Fitting a nanobody to the surface of Spx

A protein surface that mixes charged and greasy side chains poses an awkward chemical problem. A binder gains by covering the hydrocarbon, but pays for every charge it takes away from water without offering a partner. The site considered here, on the regulatory protein Spx from Pseudomonadota, is such a mixture, with glutamates and an arginine among alanines, leucines and aromatic rings.

The target sequence is: MITVFGIRNCDTMKKAFAWLEANGVPYEFCDYRQPGVVAALLPEWNRHAGWQALLNTRGLTWRRLAADERAGIDEERALSLMVAHPTLIRRPVVACGGQLLVGFSPECFASLLDAGSVGQRMPDGEAVQGGHGS

The starting nanobody is: QVQLQESGGGLVQPGGSLRLSCAASGFTFSNYTISWVRQAPGEGREWVSTISRDGSSTYYADSVEGRFTIARDNVKNTLYLLMDSLKSDDTAVYYCARTDISSALGLFSYWGQGTQVTVSS

The predicted pose of the binder on its target:
């Protein structure tokens, strides 16, 4: 099961869902506008994909920013803006098996068809000790 | 073996202050973003604050911004939440939680036992 993060009613997300369904890839969806989702996950998303891959500079939210907020943007400012305005994050963000995919293209998503690396991320039988800890 | 243990909760009057601590063990604390999450009686978990691995970036829920301060000490493997100007709406069990790349909010892979904060009017 993979988790697809984004905002449901946009063209890019519709294409992503259609691709996943046409290719039989099971998924669940999380709307990252829900309070705290971005703040809790974005630092880890940044570590794996980088802020430049995550920041959407083509949308209305970006164009509405003040010019000095956009100029000379760096990692710290980009992360702060994306937490404050989740619509600045490129969608979808897809997390599976320690991998992170940002944005939709059939070429990018084709890696999800490798069931050994995406759909079954712990096949070697070693138990993961987790939950409420001790 | 991952362990998170919160402490520092208690009963406080409105306008009061508290400092919460979270002691971490069983993992490399400095490699992880850590969050505070709270749960009031009969409600779901509410994200409170997040701090980056080295502490350089901090984030707060609108309901606590300007009143709460998150901090970490990567030498002592300890997370802190400094709470000022407490209100009755802040009454909850407070948890520290380690996030996973695949986790949605409320599906944290690891959290502690929690510490009760009660703000009585």
């Amino acid at each position: 099961m993979i988790t697809v993060f984004g905002i449901r009613n946009c063209d890019t997300m519709k294409k992503a869902f259609a691709w996943l369904e046409a290719n039989g890839v099971p998924y669940e969806f999380c709307d990252y506008r829900q309070p705290g989702v971005v703040a809790a996950l974005l630092p880890e998303w940044n570590r794996h994909a980088g802020w430049q891959a995550l920041l959407n500079t083509r949308g209305l939210t970006w164009r509405r920013l003040a010019a000095d907020e956009r100029a000379g943007i760096d990692e710290e400012r980009a992360l702060s803006l994306m937490v404050a305005h989740p619509t600045l994050i490129r969608r979808p963000v897809v997390a599976c098996g320690g991998q992170l995919l940002v944005g939709f293209s059939p070429e990018c998503f084709a890696s999800l068809l490798d069931a050994g690396s995406v759909g079954q991320r712990m096949p070697d039988g070693e138990a993961v000790q987790g939950g409420h800890g001790s | 073996q991952v362990q998170l243990q919160e402490s520092g909760g208690g009963l406080v009057q409105p306008g009061g202050s508290l400092r919460l601590s979270c002691a971490a063990s069983g993992f490399t604390f400095s490699n992880y973003t850590i969050s505070w999450v709270r749960q009031a009686p009969g409600e779901g978990r509410e994200w409170v604050s997040t701090i980056s691995r080295d502490g350089s970036s901090t984030y707060y829920a609108d309901s606590v911004e300007g009143r709460f301060t998150i901090a970490r000490d990567n030498v002592k493997n300890t997370l802190y939440l400094l709470m000022d100007s407490l209100k009755s709406d802040d009454t909850a069990v407070y948890y520290c939680a380690r996030t996973d790349i695949s986790s949605a909010l409320g599906l944290f892979s690891y959290w502690g036992q929690g510490t009760q904060v009660t703000v009585s009017s």

All structures and outcomes here are computed rather than measured, and each change in binding reflects how a structure prediction model rates that variant's interface. Residues are numbered sequentially along each chain, not by an antibody scheme. Each mutant is made from the running best and compared with it, beginning with the starting nanobody, which cannot be placed reliably on Spx.

The first mutant carries S103R in CDR3, the third of the nanobody's binding loops, and the modelled interaction is about the same. Trading a small hydroxyl for a long, positive side chain leaves the binding position uncertain, so there are no contacts to interpret. Ser103 stays.

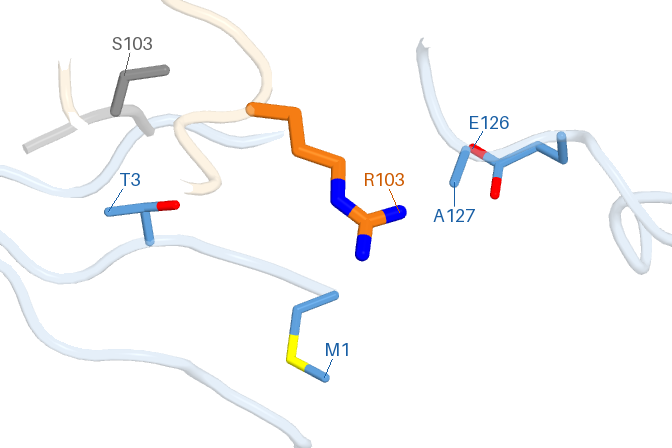
S103R is shown with the old binder laid onto the new pose, the old side chain in gray, the new one in orange and target Met1, Thr3, Glu126 and Ala127 in blue. The close-ups each come from a single predicted structure, whose polar contacts are dashed; the discussion ignores those that don't recur across predictions.

Combining R53T in CDR2 with S103F, A104V and Y110R in CDR3 is computed to be unfavorable. The set moves a positive charge between loops and adds hydrophobic bulk in the middle of CDR3. Neither design has a trustworthy pose, so the loss goes unexplained, and the set is dropped.

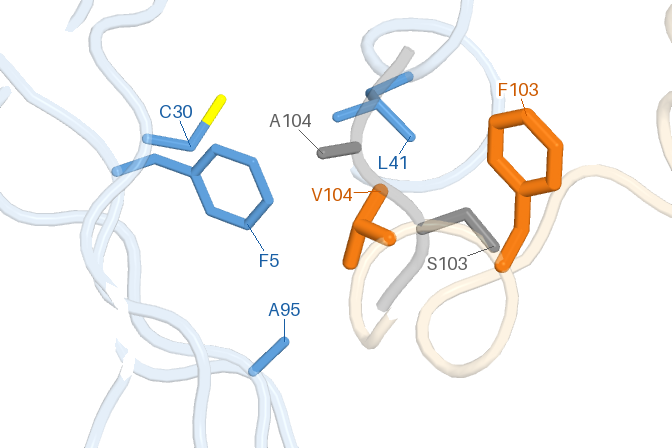
A104V and S103F are shown with target Phe5, Cys30, Leu41 and Ala95.

With Y59S in CDR2, the modelled interaction gets weaker. Serine keeps a hydroxyl but gives up the aromatic ring. Lost packing surface is a possible cause, though neither version docks reliably enough to show it. The binder keeps Tyr59.

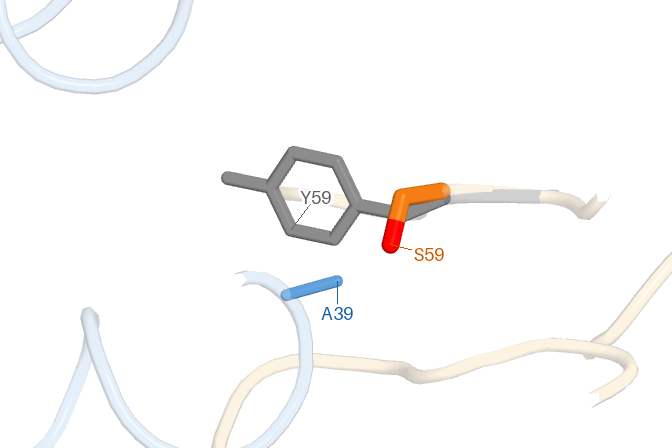
Y59S is shown near target Ala39, with the old binder laid onto the new pose.

N31D in CDR1 is computed to be neutral. The binder's Asn31 has no dependable placement, while the negatively charged Asp31 only grazes target Glu44, itself an acid and no natural partner. The starting design remains the running best.

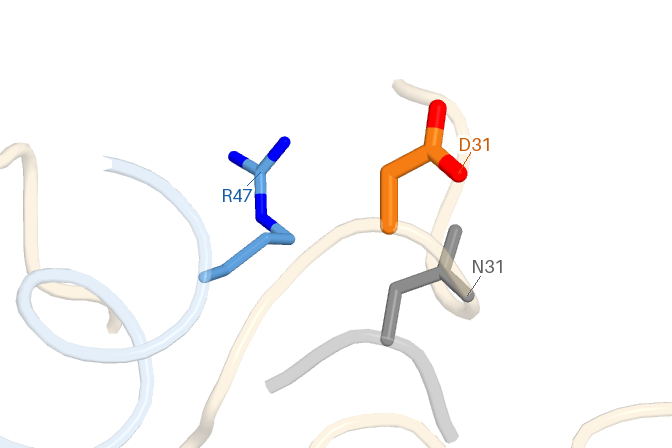
N31D is shown with target Arg47.

I101M in CDR3 is computed to be favorable. Where the isoleucine could not be placed with confidence, the binder's Met101 rests against Glu44, Trp45 and His48 on a target helix. Methionine is unbranched and flexible, and its sulfur sits comfortably beside aromatic rings, which may help this version of the loop settle. This mutant becomes the running best.

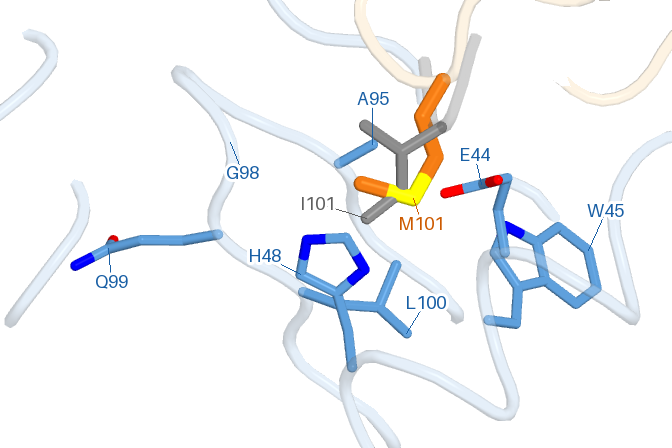
I101M is shown with target Glu44, Trp45, His48, Ala95 and Leu100.

On this new background, S103R leaves the modelled interaction essentially unchanged. The binder's Ser103 has a backbone hydrogen bond to target Thr3, whereas Arg103 finds no lasting contact. The pose shifts and the binder's Ala104 picks up a backbone bond to Thr3, perhaps compensating. The substitution is not kept.

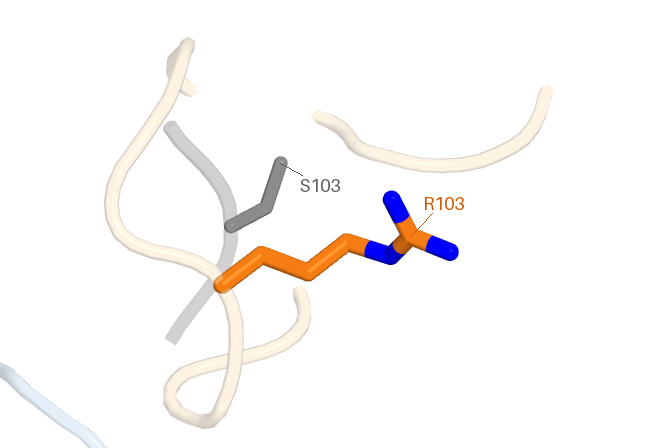
S103R is shown with the old binder laid onto the new pose and no target residue close enough to draw.

M101H makes the modelled interaction much weaker. The packing of the binder's Met101 against target Glu44, Trp45 and His48 gives way to a complex with no reliable pose. A rigid, polar imidazole is probably a poor replacement for a nonpolar chain on this patch. Met101 stays.

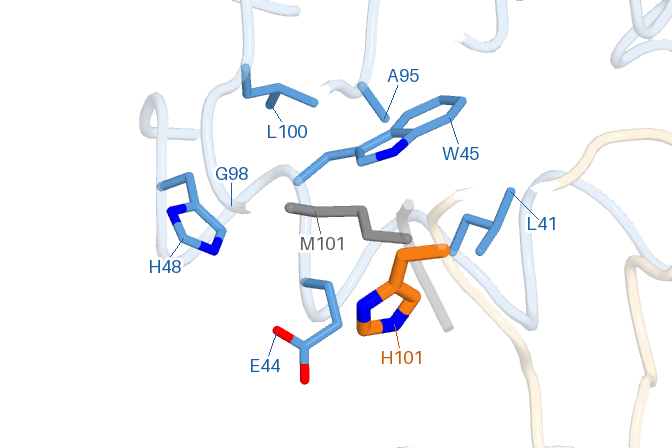
M101H is shown with target Leu41, Glu44, Trp45, His48 and Leu100.

With S57Y in CDR2, the modelled interaction gets much stronger. The binder's Ser57 has no consistent contact, but Tyr57 hydrogen-bonds to target Glu75 and lies against Glu75, Glu76 and Leu79. Tyrosine seems well suited to this mixed helix, since its ring can cover hydrocarbon while its hydroxyl can partner an acid. The binder's Ala104 also gains a backbone hydrogen bond to target Thr3. The substitution is carried forward.

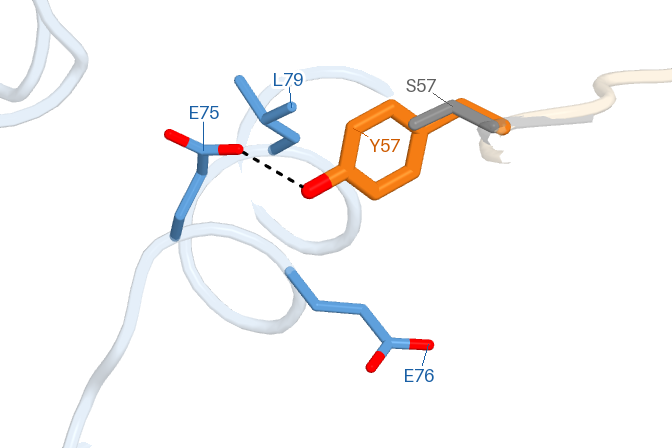
S57Y is shown with target Glu75, Glu76 and Leu79.

The CDR3 pair T99I and S103K is computed to be unfavorable. The binder's Thr99 touches target Ala40 and Leu41, while Ile99 retains only Ala40. Lys103 merely brushes target Thr3, where Ser103 had a backbone hydrogen bond, and the binder's Met101 loses its contact with target His48. Either substitution could be disturbing the loop, and neither is kept.

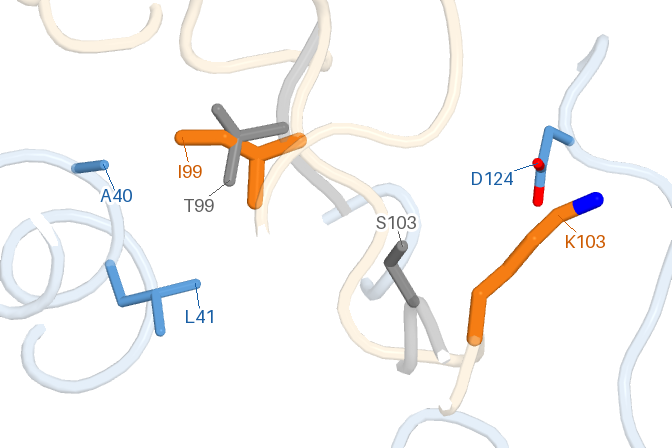
T99I and S103K are shown with target Ala40, Leu41 and Asp124, with the old binder laid onto the new pose.

Another CDR3 pair, T99V and L107I, is computed to be favorable. Valine resembles threonine with a methyl in place of the hydroxyl, and the binder's Val99 keeps target Ala40 while losing Leu41. At binder position 107, leucine's contacts with target Val37 and Leu41 become isoleucine's with Phe5 and Leu41. A better nonpolar fit may outweigh the loss of the backbone bond between binder Ala104 and target Thr3, though the two substitutions cannot be judged separately. Both join the running best.

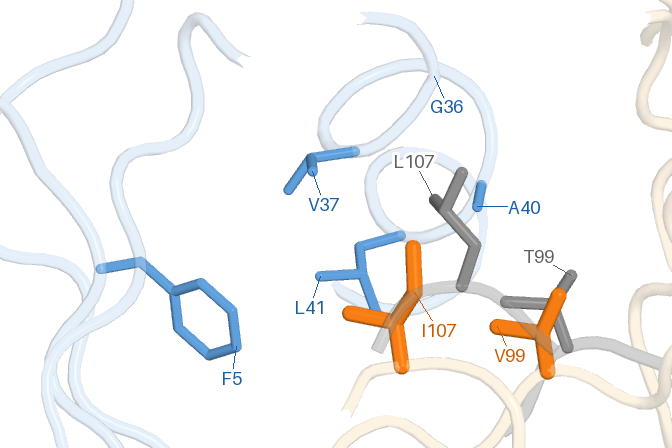
L107I and T99V are shown with target Phe5, Gly36, Val37, Ala40 and Leu41.

The reversion M101I makes no appreciable difference to the modelled interaction. The binder's Met101 here contacts target Glu44, Trp45, His48 and Leu100, and Ile101 contacts Leu41, Glu44 and His48. Methionine's earlier advantage apparently depends on context, and with other contacts established either nonpolar side chain serves. The running best retains Met101.

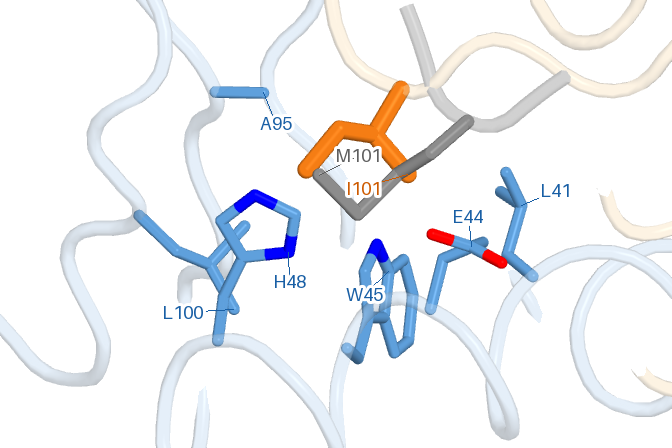
M101I is shown with target Leu41, Glu44, Trp45, His48, Ala95 and Leu100.

L105I in CDR3 is computed to be neutral as well. The binder's Leu105 has no persistent partner, and Ile105 only skims target Glu28 in a shifted pose. Moving a branch probably matters little on a side chain so loosely engaged, and the substitution is set aside.

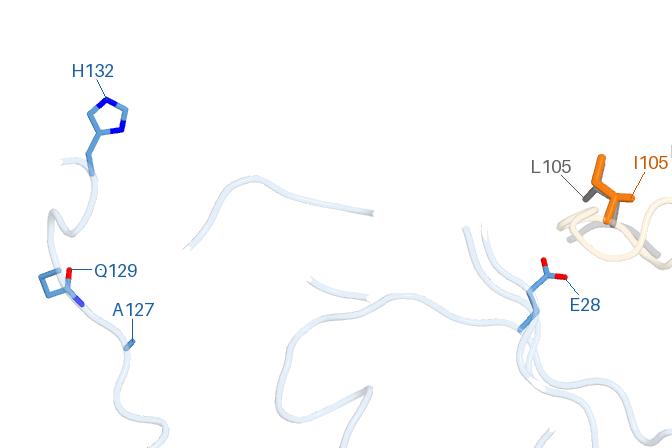
L105I is shown with target Glu28, Ala127, Gln129 and His132.

When D100N, M101I, A104G and L105S are made together in CDR3, the modelled interaction gets stronger. The pose shifts, and the binder's Gly104 forms backbone hydrogen bonds to target Thr3 and Glu28, which Ala104 only brushed. Glycine's conformational freedom may let the main chain approach these strand residues. The binder's Ile101 keeps methionine's contacts with target Glu44 and Trp45, and exchanges His48 and Leu100 for Ala95. Binder Asn100 sheds a charge but, like the aspartate, hardly meets target Leu41, while Ser105 replaces an unengaged leucine and lightly touches target Glu28. The credit belongs to the group, which is carried forward whole.

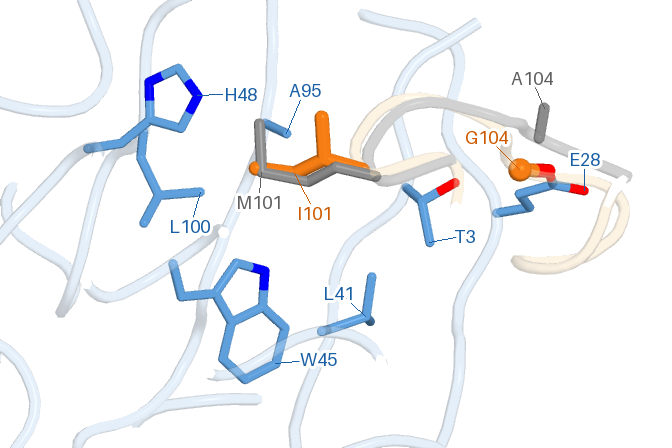
M101I and A104G are shown with target Thr3, Glu28, Leu41, Trp45, His48 and Ala95.

A mutant with R53D in CDR2 and S102G, S105F and I107P in CDR3 is computed to be strongly unfavorable. The binder's Arg53 forms a salt bridge with target Glu44 while lying against the like-charged Arg47, and Asp53 pairs with Arg47 instead. Binder Pro107 keeps target Leu41 but loses isoleucine's contacts with Phe5 and Val37. The binder's Gly102 and Phe105 make only glancing contacts, as the serines did. The pose shifts, and binder Thr33 gains a backbone hydrogen bond to target Glu44. Lost packing and proline's constrained backbone are plausible causes, but no substitution is isolated. All are discarded.

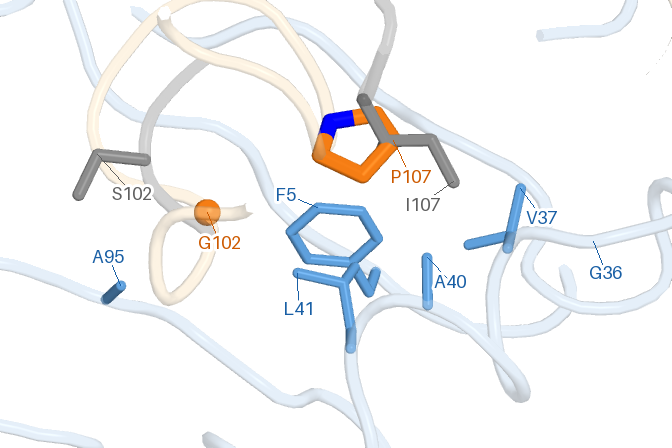
I107P and S102G are shown with target Phe5, Val37, Ala40, Leu41 and Ala95.

Made on the current running best, N31D leaves the modelled interaction about where it was. The pose shifts, but neither asparagine nor aspartate holds a contact with Spx from this CDR1 position, which probably explains the indifference to charge. Asn31 stays.

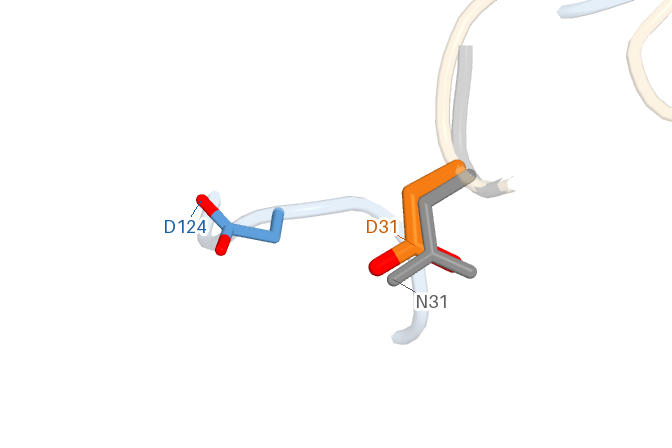
N31D is shown with target Asp124.

Pairing S52M in CDR2 with I107M in CDR3 makes the modelled interaction much weaker. Beforehand, the binder's Ser52 sits against target Pro43, and its Ile107 against target Phe5, Val37 and Leu41. Afterward, the nanobody cannot be placed with confidence. Methionine may be too large for position 52 or the wrong shape for 107, and this mutant cannot distinguish the two. Neither is kept.

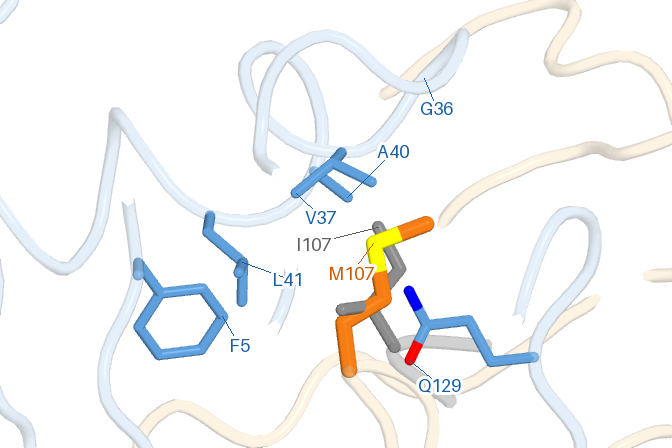
I107M is shown with target Phe5, Gly36, Val37, Ala40, Leu41 and Gln129.

The best design overall carries S57Y, T99V, D100N, A104G, L105S and L107I, with position 101 back at its original isoleucine. Its modelled interaction is much stronger than that of the starting nanobody, and its interface is predicted with confidence.

Its sequence is: QVQLQESGGGLVQPGGSLRLSCAASGFTFSNYTISWVRQAPGEGREWVSTISRDGSYTYYADSVEGRFTIARDNVKNTLYLLMDSLKSDDTAVYYCARVNISSGSGIFSYWGQGTQVTVSS

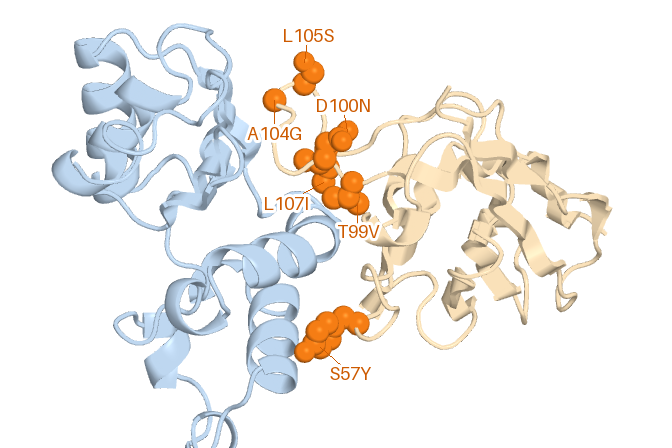
The whole final complex is shown with the target in pale blue, the binder in pale orange and the side chains that differ from the start as orange spheres.

Against this target, the predictions favor nonpolar CDR3 side chains over the central helix and neighboring strands. The binder's Val99 and Phe108 cover target Ala40, its Ile107 meets target Phe5, Val37 and Leu41, and isoleucine or methionine at 101 lies against target Glu44 and Trp45. The binder's framework Trp47, along with Thr50, a small Ser52 and an aromatic Tyr59, extends the packing around target Ala39 and Pro43.

Around that core, the predictions favor matched polar groups. The clearest single gain comes from tyrosine at binder position 57, reaching target Glu75 and Leu79. The binder's Thr33 and Arg53 give target Glu44 a hydrogen bond and a countercharge, while glycine at 104 presents backbone to target Thr3 and Glu28.

The predictions disfavor histidine at binder position 101 and serine at 59. They also caution against proline or methionine at 107, bulk at 52 and removing the arginine at 53, although those changes appear only in combinations. Conservative swaps at loosely engaged binder positions, such as 31 and 105, are expected to accomplish little.